The chemical problem at this site was to hold a patch where hydrophobic side chains, backbone polar groups and charges lay close together. A binder had to cover the greasy parts while leaving the polar ones access to a partner or to water. The target was a YCII-related domain-containing protein from Actinomycetes, possibly just one domain of it, and the binder was a 112-residue nanobody.

Target sequence: MTAPSLPHNDTVFVLTVTYNAPLKRVDELLQAHRDWLDSHFSSGLFLASGPRVPRTGGVILARAADRADVEALILTDPFVLGGVAYYDIVQFHPTRGPFAEPLVTGATVEQA

Starting nanobody: EVQLVESGGGLVQAGGSLRLSCVASGIIIRNLLMAWYRQPPGNERDWVATIILEIIKYADSVKGRFTVSRDNAKNTLYLQMNSLEPEDTATYYCWDNRGRIWGQGTLVTVSS

The predicted pose of the binder on its target:
Amino acid sequence: MTAPSLPHNDTVFVLTVTYNAPLKRVDELLQAHRDWLDSHFSSGLFLASGPRVPRTGGVILARAADRADVEALILTDPFVLGGVAYYDIVQFHPTRGPFAEPLVTGATVEQA
Amino acid sequence: EVQLVESGGGLVQAGGSLRLSCVASGIIIRNLLMAWYRQPPGNERDWVATIILEIIKYADSVKGRFTVSRDNAKNTLYLQMNSLEPEDTATYYCWDNRGRIWGQGTLVTVSS
């Protein structure tokens, strides 16, 4: 599919979520957190997420043009508002590997 | 250097009220996510309330009894505690999410 090319101002953010509360308290907010994730998966802002191993938090991959927007967004996470987690942010420009271009463009991987 | 200094704790009878203050220096708290936590004797630190701009969230155990406010001119966060119960006995801490800075705490003891 060939649409007109637009400048890609987006970079990728590795959002590390670290729990600072007992897992019981985290689990009480887990559904609200998942609903929050789902809205941002639906918009295309979030690319993937999953729990850390061991279960000390999670990781979210996001694509956005502006770091300030990501910084504002993570403060709306029910985990943050409910005092059970905090974030660290690493922003990078993917330049190598089979997923470097799809991460920036949002292209989907075709089924095999 | 960023510092958070809590004050206003003390001994109070059940049903009483106290107002805690958290004075910040080295940062301006106006737009920051700030929170109150408490640590009952011999127990883990537990979340009480979060404030960011006009959004305020409370733990279920304090909802309706505690109120958070912020005085930007004094760079101070408040916790108004009404209808205190013996279960509210704890050291209360102010938290700055951006800097991950805790205050030293102020002890609240509620006697029956």

Nothing was measured in a lab: all structures were computed, and each outcome was judged by how a structure prediction model scored the interface. Residues are numbered sequentially along each chain, without an antibody numbering scheme.

In the starting model, the nanobody's L33 (CDR1) and I52 (CDR2) rested on target L75, a helical residue. T50 and K57 of CDR2 lay against target L81, with T50 also hydrogen bonding to its backbone. From the framework, W47 covered target G82 and G83, Y37 lay on G83 and hydrogen bonded to its backbone, and D46 formed a salt bridge with target R25. R100 of CDR3 reached a strand of the target at Y86, Y87 and D88. This design was the first baseline, the running best on which each round was built.

## Round 1: N97Y + R100E

With N97Y + R100E in CDR3, the nanobody was predicted to bind far worse. Its N97 had only grazed target L75, V80 and Y86, while R100 had lain against Y86, hydrogen bonded to the Y87 backbone and formed a salt bridge with D88. The variant had no reliable bound pose. Glutamate would face D88 with a like charge, and tyrosine might have crowded position 97, but the two effects could not be separated.

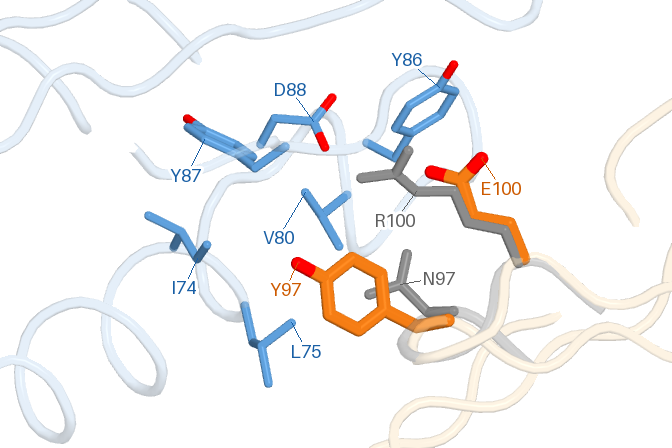
N97Y + R100E overlaid on the baseline pose near target L75, V80, Y86 and D88, with old side chains in gray, new ones in orange and target residues in blue. Each close-up shows one of several predicted models, with close polar atoms joined by dashes; only those that persist from model to model count as bonds in the text.

## Round 2: N97E

N97E alone was far inferior by the score. The asparagine's light touch on target L75, V80 and Y86 gave way to a complex that could not be modelled with confidence. A longer, charged side chain may have been hard to accommodate beside these largely nonpolar residues, where it would lose some of its water. Even a faint contact could evidently mark a sensitive position.

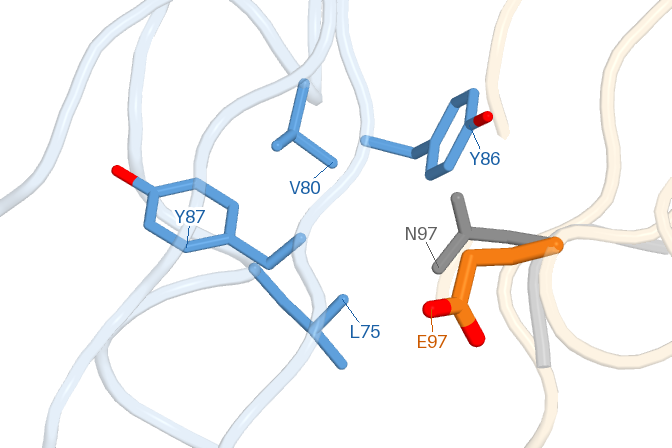
N97E beside target L75, V80, Y86 and Y87.

## Round 3: R30K + I52V + R98K

The combination R30K + I52V + R98K was predicted to bind much worse. Neither R30 in CDR1 nor R98 in CDR3 had held a steady contact, whereas I52 had rested on target L75. No dependable pose remained. Valine is one carbon shorter than isoleucine and may have loosened the packing on L75, although this round did not isolate it.

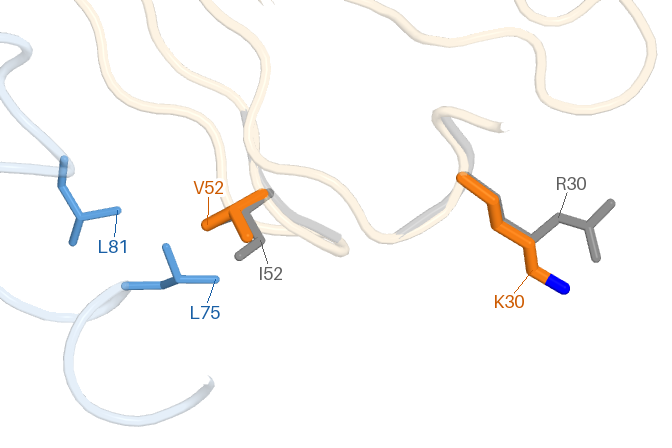
I52V and R30K overlaid on the baseline pose, with target L75 and L81.

## Round 4: L33A

L33A, in CDR1, left the design far inferior by the score. The leucine had packed against target L75, and with alanine the model found no convincing placement for the nanobody. Cutting the side chain back to a methyl group probably removed a hydrophobic contact that the interface depended on.

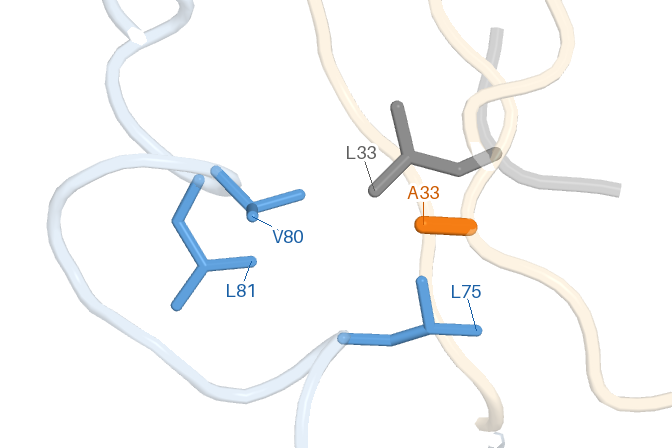
L33A with target L75, V80 and L81.

## Round 5: G99R

G99R was predicted to bind better and became the baseline. Neither glycine nor arginine at this CDR3 position touched the target steadily, so the contacts did not explain the gain. Replacing a flexible glycine may have restricted the loop that carried N97 and R100. From here on, R100 was described by its packing on target Y86 and its salt bridge to D88, without the Y87 hydrogen bond.

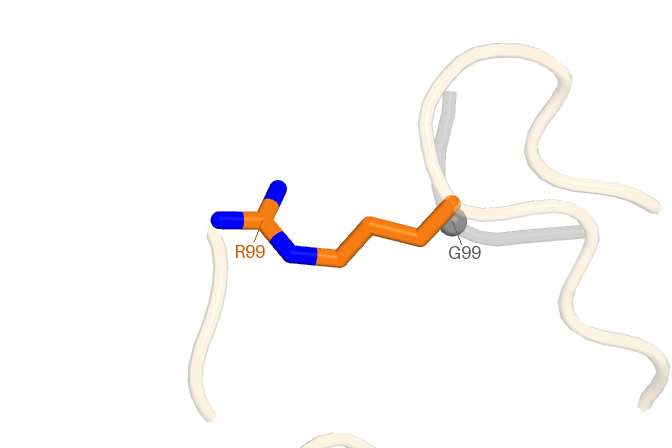
G99R, with no target residue close enough to draw.

## Round 6: K57R + N97T + R100S

Against the new baseline, K57R + N97T + R100S was far inferior by the score. The changes replaced the binder's lysine on target L81, its asparagine near L75, V80 and Y86, and its arginine on Y86 and D88. The resulting pose was too uncertain to interpret. Serine could offer neither arginine's reach nor its charge, but the other two changes may also have contributed.

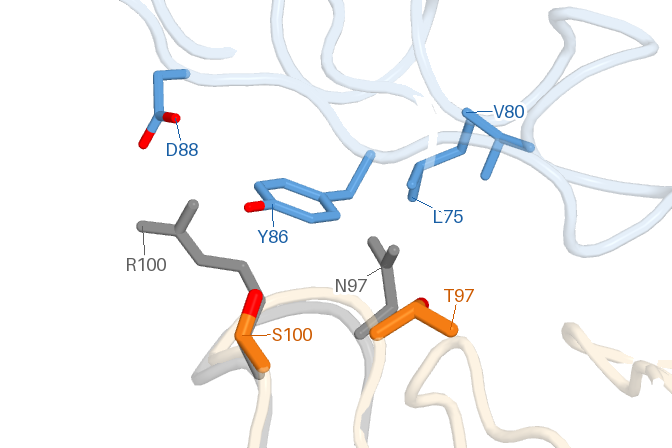
N97T and R100S overlaid on the baseline pose, with target L75, V80, Y86 and D88.

## Round 7: L33S + R100V

L33S + R100V was predicted to bind far worse. Before, L33 had met target L75 and R100 had met Y86 and D88; afterward, no arrangement of the two chains was trustworthy. Serine presumably left L75 poorly covered, as alanine may have done, and valine could not form a salt bridge. Either loss might have been enough.

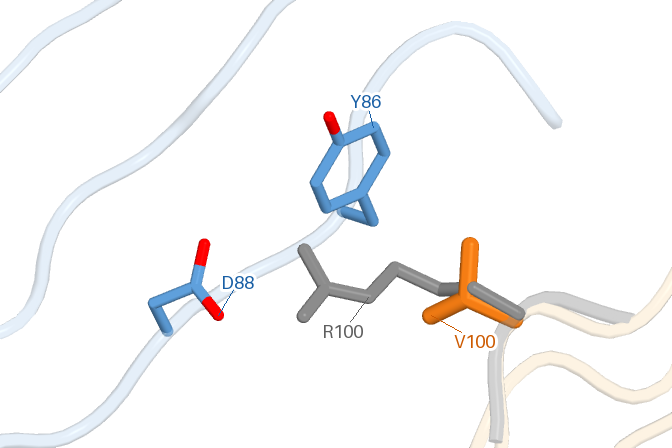
R100V overlaid on the baseline pose beside target Y86 and D88.

## Round 8: L33S + R100Y

The pairing L33S + R100Y was also far inferior by the score. The same contacts with target L75, Y86 and D88 were at stake, and again the model failed to settle on a complex. Tyrosine could in principle stack on Y86, though it has no positive charge for D88. With L33S present, this was no clean test of an aromatic residue at position 100.

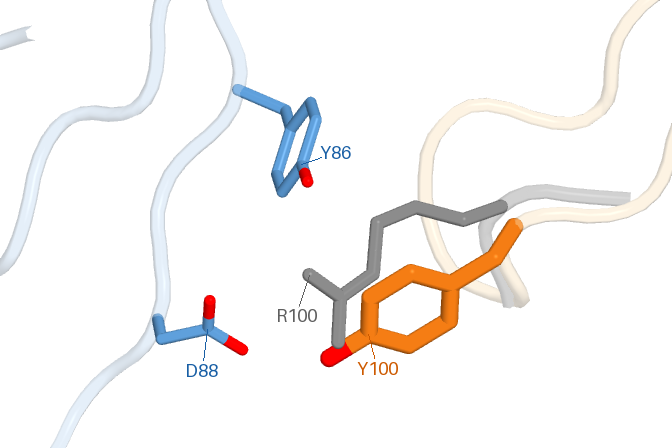
R100Y overlaid on the baseline pose beside target Y86 and D88.

## Round 9: I28T + L53R + K57V

I28T + L53R + K57V was about level with the baseline by the score and was not carried forward. Binder positions 28 in CDR1 and 53 in CDR2 had no steady contact before or after. At 57, the lysine had lain against target L81, whereas the shorter valine only brushed it. That contact therefore seemed dispensable, at least alongside these two other changes.

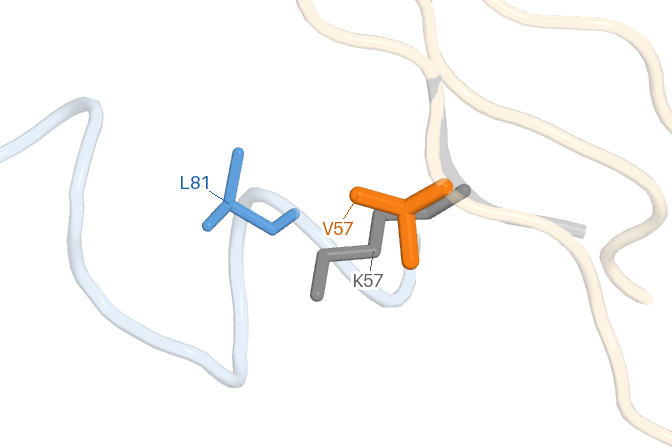
K57V next to target L81.

## Round 10: K57S + R100P

With K57S + R100P, the design was predicted to bind much worse. K57 had rested on target L81 and R100 on Y86 and D88, and the variant yielded no credible pose. Since position 57 had just tolerated a shorter side chain, R100P was the likelier cause, though unproven. Proline would both remove the salt bridge and constrain the CDR3 backbone.

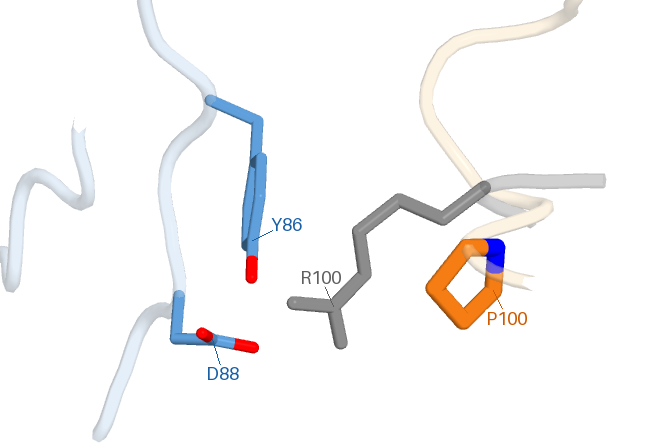
R100P overlaid on the baseline pose beside target Y86 and D88.

## Round 11: M34L + R98K

M34L + R98K was superior by the score, and both changes joined G99R in the baseline. Neither binder position made a steady target contact in either design, leaving the gain unexplained by contacts. Position 34 usually points into a nanobody's core, so leucine might have adjusted the support for neighboring L33. The credit could not be divided between the two changes.

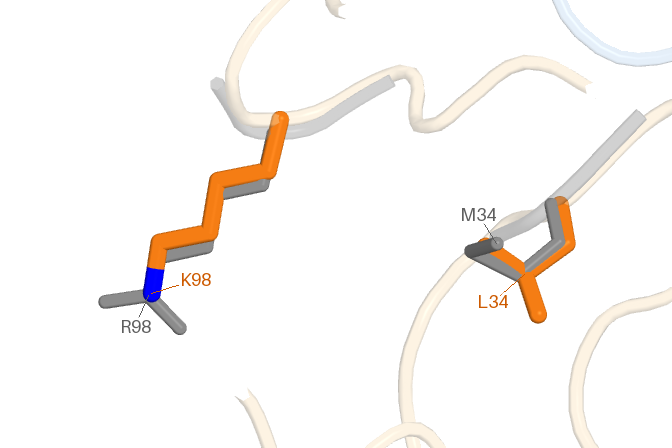
M34L + R98K, with no target residue near enough to show.

## Round 12: I52L

I52L was predicted to bind about as well as the baseline and was set aside. Leucine rested on target L75 as isoleucine had, and the binder's I55 gained a contact with target L81. The two side chains are equal in size and similarly hydrophobic, which probably made the exchange easy. The added contact brought no clear benefit.

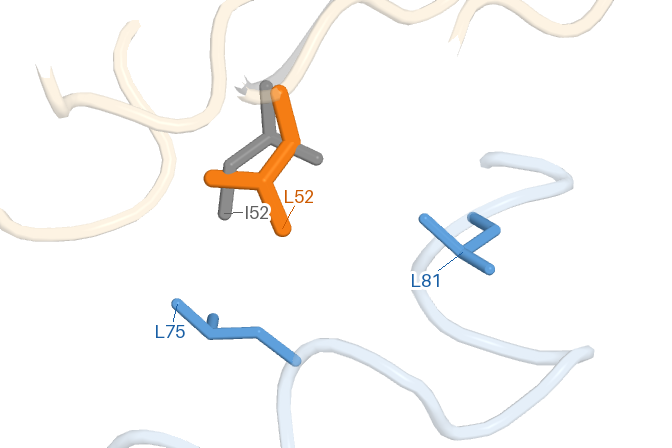
I52L with target L75 and L81.

## Round 13: R30K

R30K made no appreciable difference to the score, so the baseline stood. Both residues were positively charged, and neither engaged the target steadily from this CDR1 position. With R30K tolerated here and R98K present in an improved design, I52V became the main suspect for round 3, although the baselines differed.

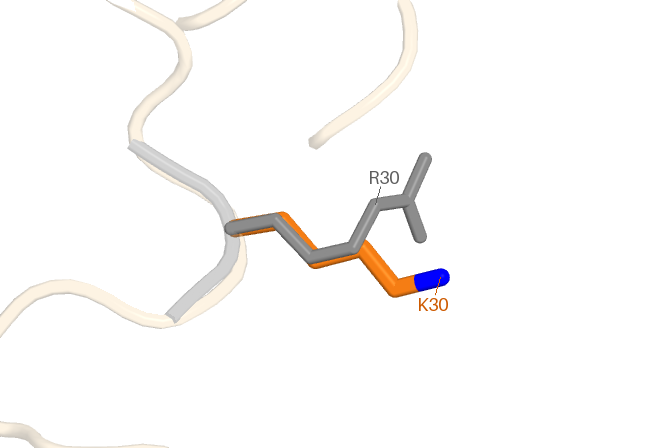
R30K, with no target residue in drawing range.

## Round 14: I56E

The score was essentially unchanged by I56E, which was not kept. This CDR2 position lacked a steady target contact with either side chain. The new charge could probably stay in water, unlike a glutamate at position 97 beside the target's nonpolar residues.

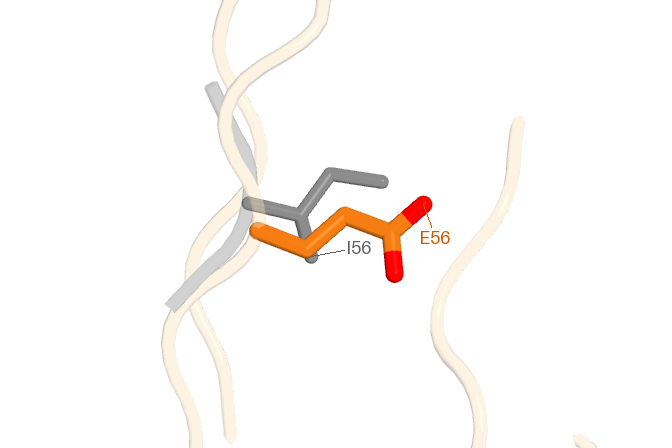
I56E, with no target residue close enough to appear.

## Round 15: N31G + I52L + L53D

N31G + I52L + L53D was predicted to bind better, and all three changes entered the baseline. L52 kept the packing on target L75, and the binder's I55 again reached target L81. Positions 31 and 53 had no steady contacts before or after. I52L alone had produced the same contacts without a gain, so the improvement probably needed N31G, L53D or both. Glycine might have eased a CDR1 turn, and aspartate might have suited an exposed spot better than leucine, but the contacts did not settle the matter.

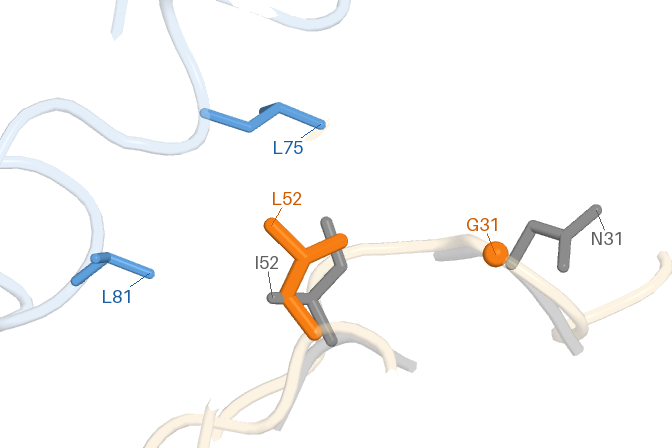
I52L and N31G, with target L75 and L81.

## Round 16: T50V + L52V + R100T

T50V + L52V + R100T was far inferior by the score. The nanobody adopted a different pose. Its T50 had packed on target L81 and hydrogen bonded to that backbone, whereas V50 lay against E71, A72 and L75. Position 52 moved from target L75 to E71, and T100 held no steady contact where arginine had engaged Y86 and D88. Valine resembles threonine in shape but lacks its hydroxyl, so a lost hydrogen bond, a shorter residue at 52 and a lost salt bridge may all have encouraged the shift.

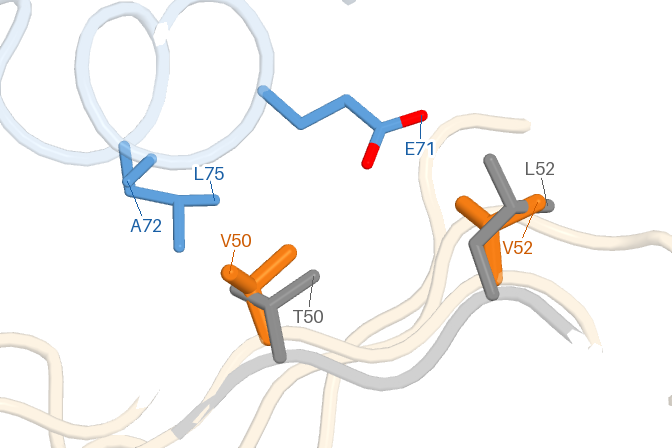
T50V and L52V near target E71, A72 and L75, with the baseline overlaid on the variant's pose.

## Round 17: N97F

N97F was predicted to bind far worse and was dropped. The binder's asparagine had lightly touched target L75, V80, A85 and Y86, and phenylalanine left no confident placement. A nonpolar ring might seem suited to those neighbors, yet it fared as poorly as glutamate. Limited room, or a role for asparagine in shaping CDR3, would fit both results better than charge alone.

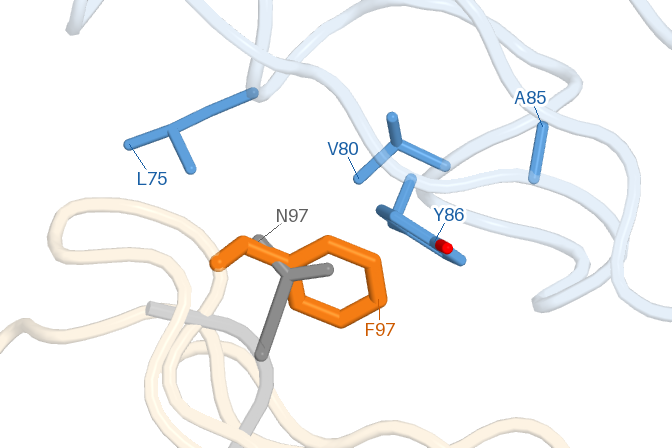
N97F among target L75, V80, A85 and Y86.

## The final design

The best design overall came from round 15 and carried N31G + M34L + I52L + L53D + R98K + G99R. It was predicted to bind far better than the start, with a confidently modelled interface. Only position 52 among the six held a steady target contact.

Final nanobody: EVQLVESGGGLVQAGGSLRLSCVASGIIIRGLLLAWYRQPPGNERDWVATILDEIIKYADSVKGRFTVSRDNAKNTLYLQMNSLEPEDTATYYCWDNKRRIWGQGTLVTVSS

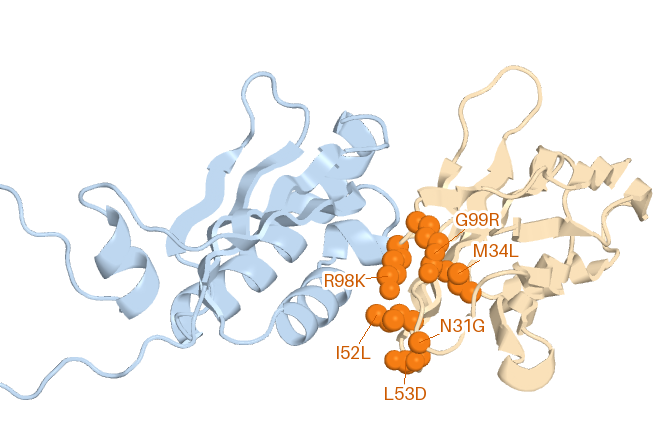
The final complex, with the target in pale blue, the nanobody in pale orange and side chains that differ from the start as orange spheres.

## What the target asked of a binder

The predictions favored full-sized aliphatic side chains against target L75: leucine at binder position 33, and leucine or isoleucine at 52. Shortening L33 was enough to lose the pose, while valine at 52 appeared only in combinations that fared poorly. At 97 they favored asparagine, and every replacement tried, whether charged, aromatic or threonine, belonged to a far inferior design.

They also favored keeping R100, with its long side chain on target Y86 and its charge at D88, and T50, with its hydrogen bond to the target's L81 backbone. Neither was ever changed alone, so that evidence was less direct. The binder's Y37 and W47 over target G82 and G83, and its D46 opposite R25, were present in the first and last models but went untested. I55 and K57 added cover on L81, with some apparent latitude at 57.

The predicted gains came mostly through changes just outside the contacts, in CDR1, CDR2 and CDR3. Overall, the predictions favored varying those neighbors while avoiding smaller residues on target L75, bulk or negative charge at binder position 97, and the loss of the arginine facing target D88.